Researcher: The target is the ribonuclease P protein component: MNPLKGNKKIDFLFEKGVRFSSEFVRCVFLKQETDELFYVVSVPKKSFPRAVDRNKIKRRLREILRKNDGVFKKNGFGWYMIIYTHSSFVDFDLLDKDVCSLFKK

The starting minibinder is: NLVRAKIEALLDEALRLIDEINKLRVEDMPTFDRSADEIYYIMYVLDNDDDDDEAYLMYYYRRAKRAVRELREILEELKRRNQ

A model of the two together, with the target as the first chain:
């Protein structure tokens, strides 16, 4: 999985993307003509003022994304933004299940 | 910066509204999802950009105001349904 970079791309993703949500995260996806997955993860400073806490959550989300790239490939290739929306830490296994539930009806 | 502080106050209110709406809603609500995602996007932008240009900040201030208004309306509707 590749990092998504560029403010214009992220702006466009939010404007045009398809939205998903689960208990702990929100996701925006925009299909691209590619066979690759691009991602950006976001943890709001308002929820976690300390950078060490945000970086811990970001590392966990990136690990979950890498572990489950098959789930994302099945949904579609292109650009993904994953936003952590919970106000506290979540156990890794619970967060993993929650992220994998994003694309179920 | 005064405009940035106004945006930050709107974002704080929005997070409270989102929390209350999540406690009251029992189903998926596309209009709520759109407004909530807008708030999280604006937080992302401000978290990753320290630009204090007034026109730049006013653009996001107007978007935050609109999203908060929409969230208030959604919460009011949910409270009416629970009467």

Modeller: Every structure and change in binding discussed here is a computed prediction, not a measurement.

Researcher: L11, in the binder's first helix, rests against target K46. How should the L11M mutant rank against the starting sequence?

Modeller: Level with it in predicted binding. Methionine also lies against K46, so either hydrophobic side chain seems able to cover the lysine's hydrocarbon stem. The starting design remains the parent sequence.

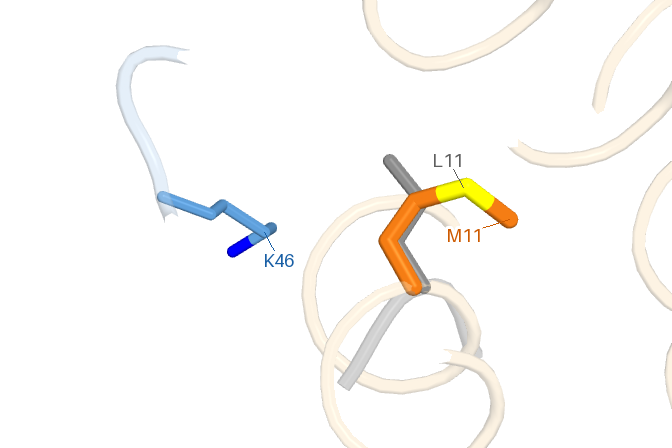
L11M beside target K46, with the old side chain in gray, the new one in orange and the target in blue. These views use one predicted model apiece and draw its polar contacts as dashes; a bond that most other predictions lack is treated as absent in the text.

Researcher: Binder M29 sits in a loop and has no lasting contact with the target. Will M29R let the binder engage more strongly?

Modeller: Yes, more strongly, by prediction. Arginine finds no stable partner either, so the contacts don't explain the gain. M29R joins the parent sequence.

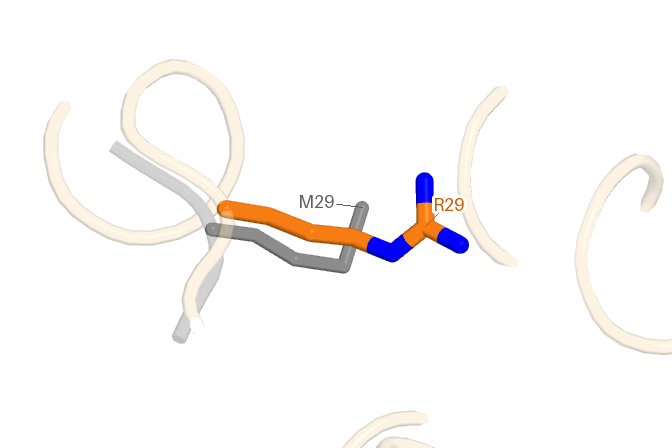
M29R, with no target residue near enough to be drawn.

Researcher: In the second helix, D33 forms a salt bridge and a backbone hydrogen bond with target R26, while D37 pairs with target R19 and R26. What's the likely effect of D33G with D37T?

Modeller: Likely a loss in binding. G33 only grazes the arginines, T37 lies against target F14 and R19, and binder R34 now meets R19. Those contacts apparently don't make up for the lost salt bridges or for glycine's tendency to loosen a helix. Neither mutation is kept.

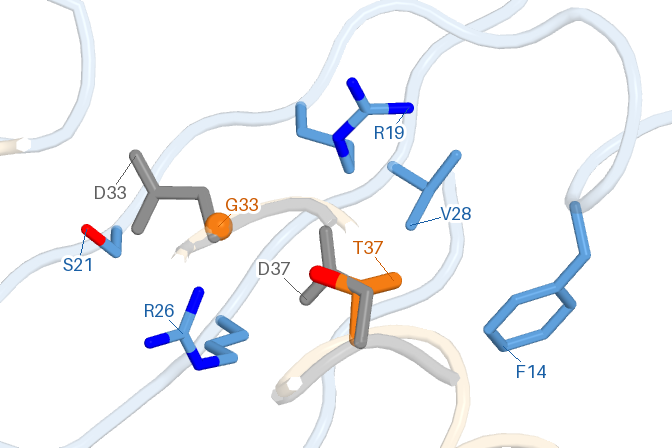
D33G and D37T near target F14, R19, S21, R26 and V28.

Researcher: Binder E8 holds target K46 through a salt bridge and a backbone hydrogen bond, M43 touches target P44 and K46, and E76 in the third helix has no regular partner. If E8S, M43I and E76A were built together, would the mutant beat the parent sequence?

Modeller: Probably not; they're predicted to be even, so the parent stays. S8 keeps the backbone bond and replaces the salt bridge with a hydrogen bond, suggesting that charge is dispensable there. I43 reaches only P44, and A76 stays out of the interface.

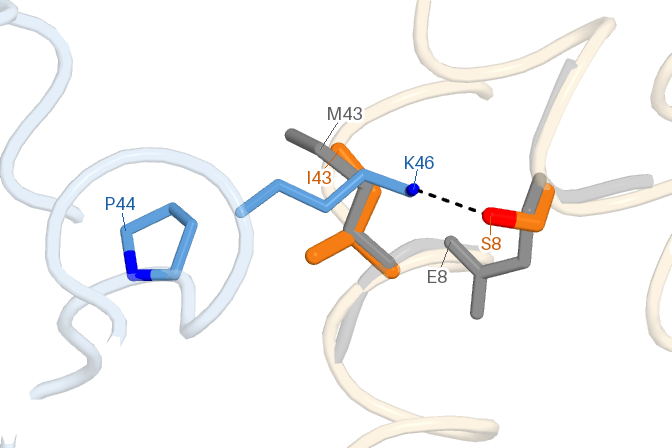
E8S and M43I beside target P44 and K46.

Researcher: Binder D12 pairs with the charge of target K46, and L15 leans on the same lysine. Y40 lies among target R26, P44, I83 and T85. Would D12E, L15Y and Y40F compromise the binder's hold?

Modeller: Yes, the predicted loss is large, and the mutant is dropped. It can't be placed reliably on the target, so its contacts are unknown. Crowding around K46 or losing the Y40 hydroxyl could contribute, but these effects can't be separated.

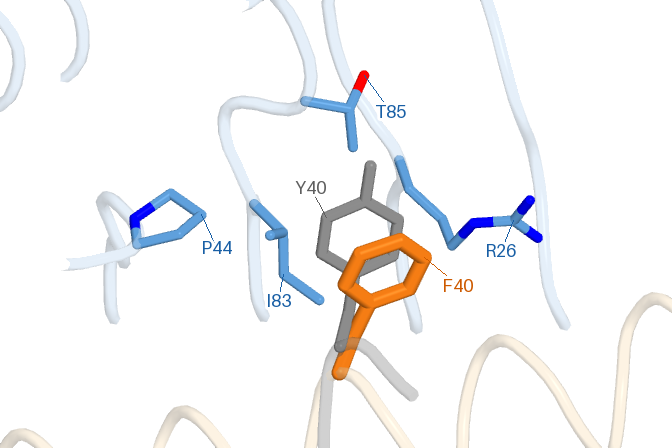
Y40F among target R26, P44, I83 and T85.

Researcher: Should D33G alone, at the aspartate paired with target R26, bind worse than the parent sequence?

Modeller: Yes, it's predicted to be worse, so D33 stays. The backbone hydrogen bond to R26 survives, but the salt bridge goes. Glycine is therefore costly by itself, perhaps because it offers the target no side chain and also makes the helix more flexible.

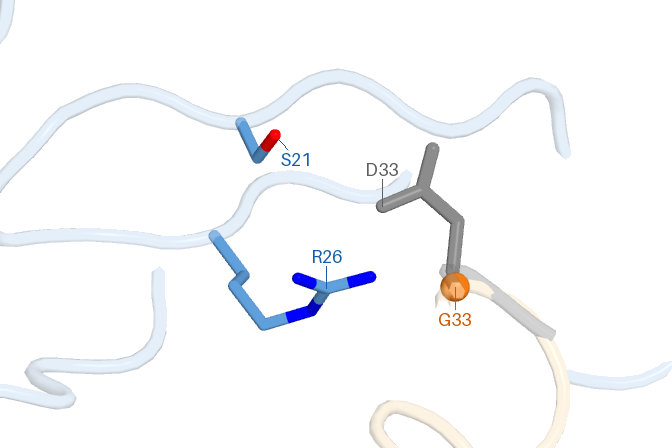
D33G near target S21 and R26.

Researcher: Take E8S with D37F, replacing the binder acids that pair with target K46 and with target R19 and R26, respectively. Where should that mutant rank?

Modeller: Above the parent sequence in predicted binding, and both mutations carry forward. S8 hydrogen-bonds to K46, while F37 settles against target R19, R26, C27 and I83. An aromatic ring plausibly suits this strand surface, where arginine stems adjoin nonpolar residues, though the gain belongs to the pair of mutations.

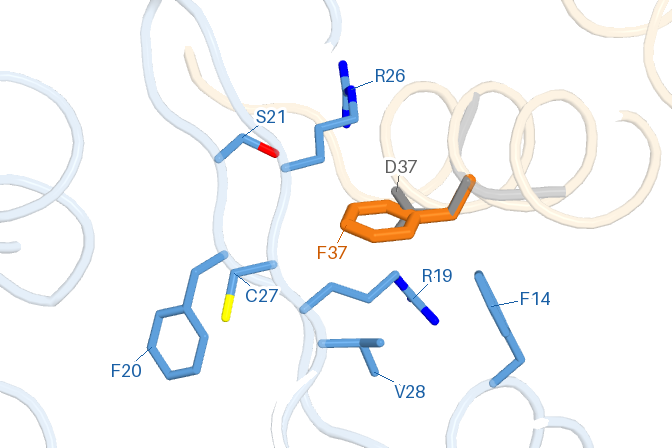
D37F with target residues including F14, R19, R26, C27 and V28.

Researcher: Binder L11 and L15 both touch target K46, and D33 still pairs with target R26. Will L11F, L15M and D33N give stronger engagement?

Modeller: No, it's expected to be about as strong, and the parent is unchanged. F11 and M15 still cover K46. N33 gives up the salt bridge and rests on target R19, while binder F37 picks up target F14. In this setting, position 33 apparently manages without a charge.

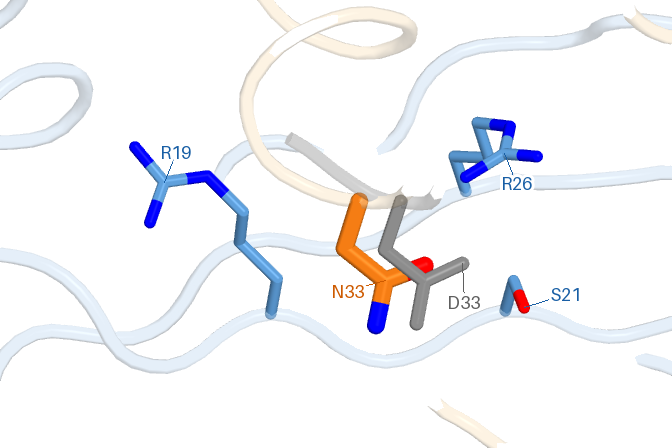
D33N near target R19, S21 and R26.

Researcher: Binder Y41 hydrogen-bonds to target D11 and touches target F14. What's the likely effect of Y41F together with D33E, at the R26 salt bridge, and F37L, at the ring against target R19, R26, C27 and I83?

Modeller: Likely no real change in predicted binding, so none is adopted. E33 keeps the salt bridge, L37 meets target F14, R19 and V28, and F41 meets target I10, D11 and F14. Nonpolar packing may be making up for the missing hydrogen bond.

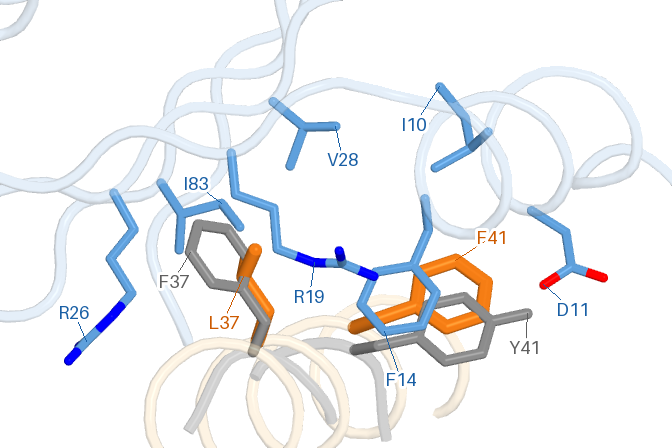
F37L and Y41F with target residues including I10, D11, F14, R19 and V28.

Researcher: Along the second helix, R34 touches target R19, Y44 sits on target I10 and M81, and D47 hydrogen-bonds with target K45, including its backbone. If built, would the R34H, Y44V and D47P mutant beat the parent sequence?

Modeller: Probably not; it's predicted to fall far short and is set aside. No dependable bound arrangement emerges. Valine fills much less space than tyrosine, and proline can distort a helix and can't reproduce aspartate's hydrogen bonding, but neither is established as the cause.

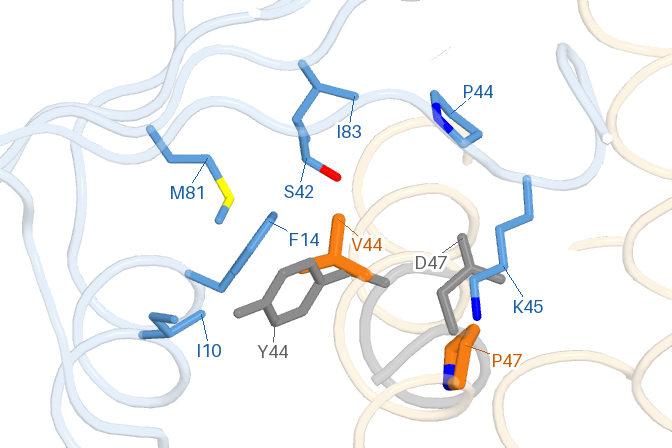
Y44V and D47P with target residues including I10, S42, K45 and M81.

Researcher: Binder L11 touches target K46, loop residue D28 forms a salt bridge with target K105, and M43 spans target P44 and K46. Would L11Y, D28G and M43L weaken the hold?

Modeller: Yes, severely, according to the prediction, so the parent stands. G28 loses K105, and L43 reaches only P44. Y11 still meets K46, but that lysine loses its contact with binder L15 and its bond to the S8 backbone. Disturbance around K46 and a loosened loop may both matter.

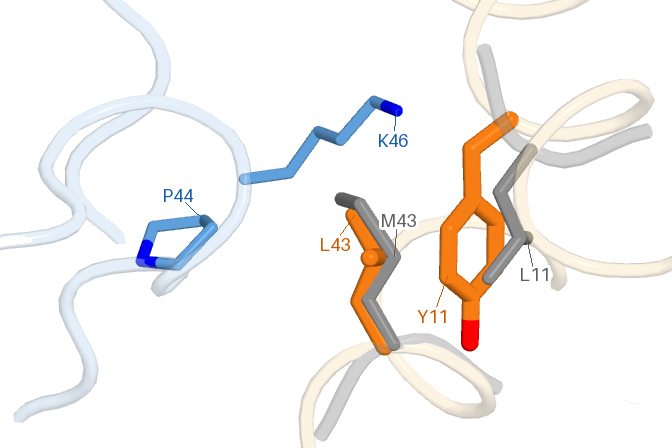
L11Y and M43L beside target P44 and K46.

Researcher: D28N and M43I change those same partners of target K105, P44 and K46. With A36W added, at an alanine that just brushes target R26, should the mutant bind worse than the parent sequence?

Modeller: Yes, worse is the prediction, and it isn't kept. N28 loses the salt bridge, while I43 retains P44 and K46. W36 lies against R26, but binder Y40 no longer does, so the bulky tryptophan may simply displace an existing contact. Its share of the loss is uncertain.

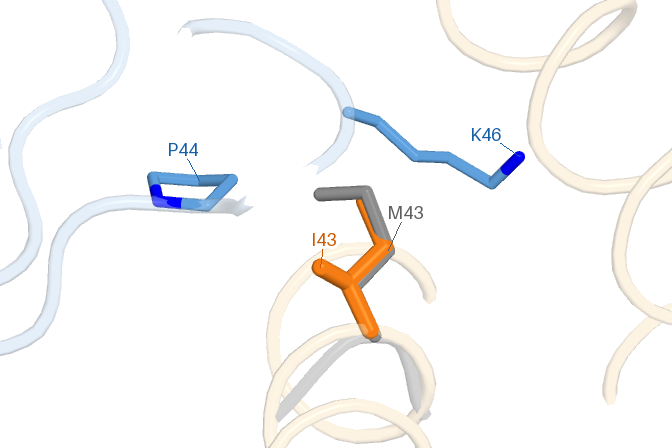
M43I beside target P44 and K46.

Researcher: Binder S8 hydrogen-bonds to target K46, M43 touches target P44 and K46, and Y44 covers target I10 and M81. How should S8D, M43I and Y44K together rank?

Modeller: Far below the parent sequence in computed binding, so they're discarded. There is no trustworthy complex to inspect. Putting a charged lysine against nonpolar I10 and M81 is a plausible problem, though the other mutations may contribute.

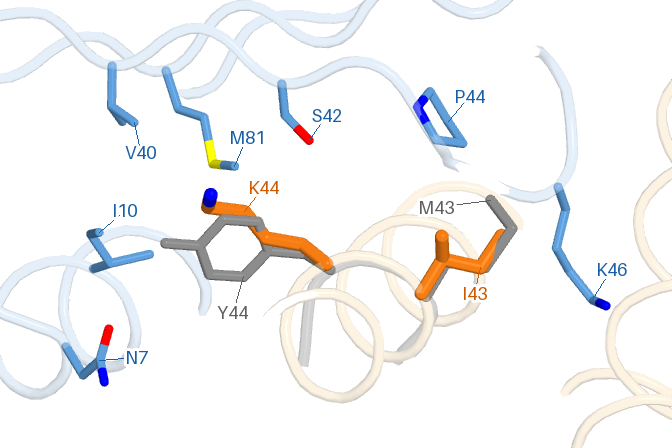
Y44K and M43I with target residues including I10, P44, K46 and M81.

Researcher: Binder F32 only skims target R26, while D47 hydrogen-bonds with target K45. Will F32N and D47T let the binder engage more strongly?

Modeller: No, less strongly, as modelled, and the parent stays. N32 hydrogen-bonds to target R19 and S21 and touches target F20. Binder R29 and P30 also reach S21, with R29 bonding to the backbone of target S101 too. However, T47 touches K45 without hydrogen bonds, D33 loses its bridge to R26, and F37 leaves target C27. The added contacts seem to be worth less than those lost.

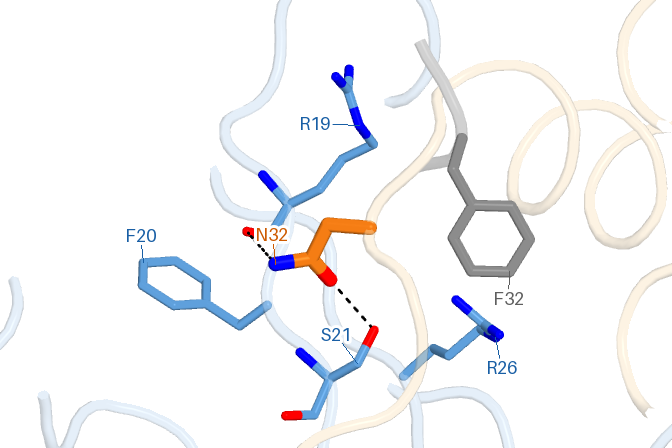
F32N near target R19, F20, S21 and R26, with the old binder laid onto the new pose.

Researcher: Binder R34 touches target R19, A36 brushes target R26, and F37 covers both arginines along with target C27 and I83. What should we expect from R34Q, A36L and F37K?

Modeller: A large predicted loss in binding, so none carries forward. The binder's placement becomes uncertain. Lysine at 37 would bring a positive charge up to the arginines, making repulsion a reasonable guess, although that mutation isn't isolated.

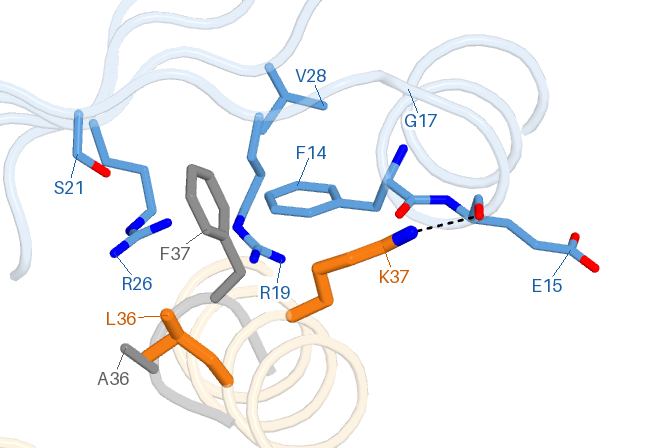
F37K and A36L with target residues including F14, R19, R26 and V28.

Researcher: Binder M43 contacts target P44 and K46, while L46 in the same helix and D49 in the following loop have no persistent partners. Assuming M43V, L46M and D49N were built together, would they beat the parent sequence?

Modeller: Most likely, yes, going by the prediction, and this becomes the parent sequence. V43 touches only P44, M46 stays clear of the target, and N49 grazes target N7. Farther away, binder D33 gains a salt bridge with target R19. A subtle shift in fit may help, but no single mutation can take the credit.

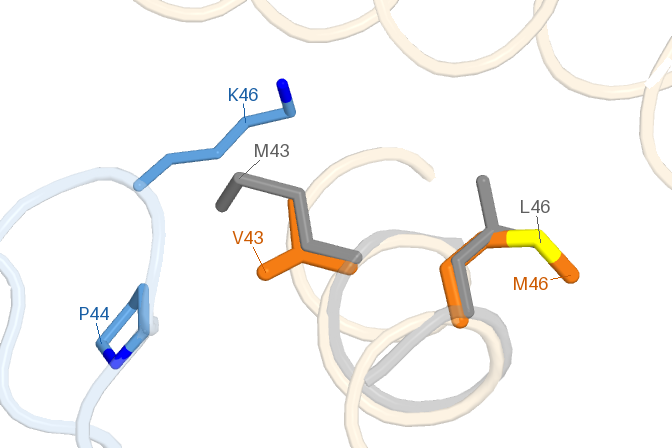
M43V and L46M near target P44 and K46.

Researcher: N22, in the binder's first helix, makes no sustained target contact. Would N22D compromise the hold?

Modeller: Unlikely; the predicted hold stays about the same, and N22 remains. D22 forms a salt bridge with target R26, but binder D33 lets go of target R19. The gain and the loss may cancel.

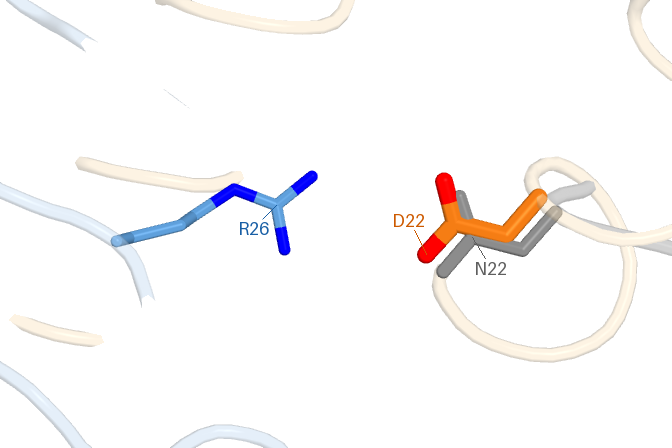
N22D beside target R26.

Researcher: Binder A36 skims target R26, F37 lies on target R19, R26 and C27, and Y44 now covers target I10, S42 and M81. Should A36P, F37N and Y44I bind worse than the parent sequence?

Modeller: Yes, far worse by prediction, and the mutant is dropped. It has no reliable docked position. Proline may kink the main binding helix just as the other mutations strip aromatic rings from it, but their separate costs are unknown.

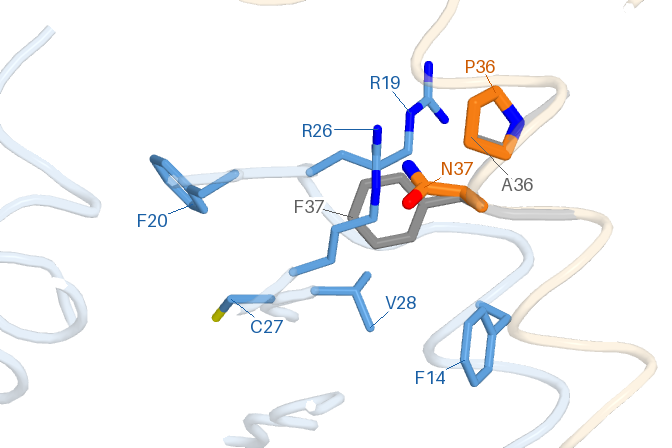
F37N and A36P near target F14, R19, F20, R26, C27 and V28, with the mutant laid onto the earlier design's pose.

Researcher: Binder E20 and N22 in the first helix, and P30 at the start of the second, all lack stable target contacts. Where should E20Q, N22D and P30Q rank?

Modeller: Level with the parent sequence in predicted binding, so they aren't adopted. Q20 and Q30 stay off the target. D22 pairs with target R26 and binder F37 gains target V28, while D33 loses its bridges to target R19 and R26. This looks like one acid taking over from another.

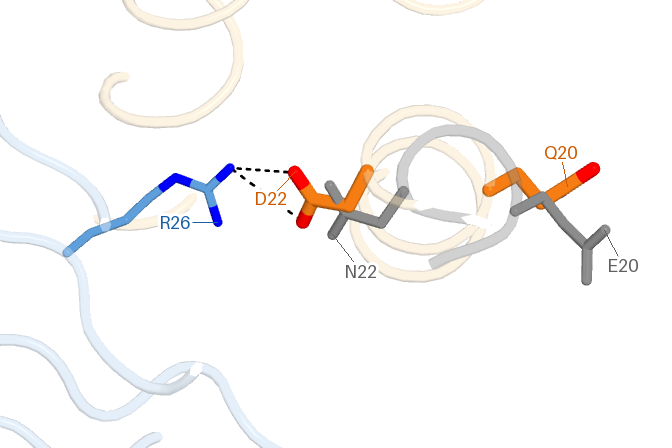
N22D and E20Q near target R26.

Researcher: Which design is best overall?

Modeller: The one carrying E8S, M29R, D37F, M43V, L46M and D49N, which has a confidently modelled interface and is predicted to bind far better than the start: NLVRAKISALLDEALRLIDEINKLRVEDRPTFDRSAFEIYYIVYVMDNNDDDDEAYLMYYYRRAKRAVRELREILEELKRRNQ

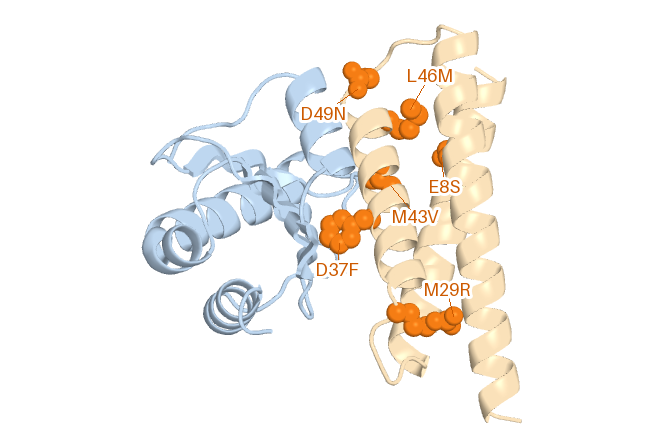
The whole final complex, with the target in pale blue, the binder in pale orange and side chains that differ from the start as orange spheres.

Researcher: What does this target want from a binder?

Modeller: The predictions favor an intact second helix presenting large aromatic or hydrophobic side chains. F37 lies against target R19, R26 and C27; Y40 against target R26, P44, I83 and T85; Y41 against target D11 and F14; and Y44 against target I10, S42 and M81. Leucine at 37 and phenylalanine at 41 are tolerated in combination, and valine at 43 is enough to cover target P44.

Around that core, they favor an acid or amide at binder position 33 beside the target's arginines, and aspartate at 47 to hydrogen-bond with target K45. The first helix surrounds target K46 with a hydrogen-bonding residue at 8, an acid at 12 and hydrophobic side chains at 11 and 15. Arginine is favored over methionine at 29, for reasons the contacts don't reveal.

The predictions argue against glycine at 33. Less directly, since the evidence comes from combined mutations, they also disfavor proline within the binding helix, lysine at 37 or 44, smaller residues in place of Y44, tyrosine at 11 or 15, and removal of the acid at 28. New contacts bring no predicted benefit in several mutants that give up existing ones, so judge each addition by what the rest of the interface keeps.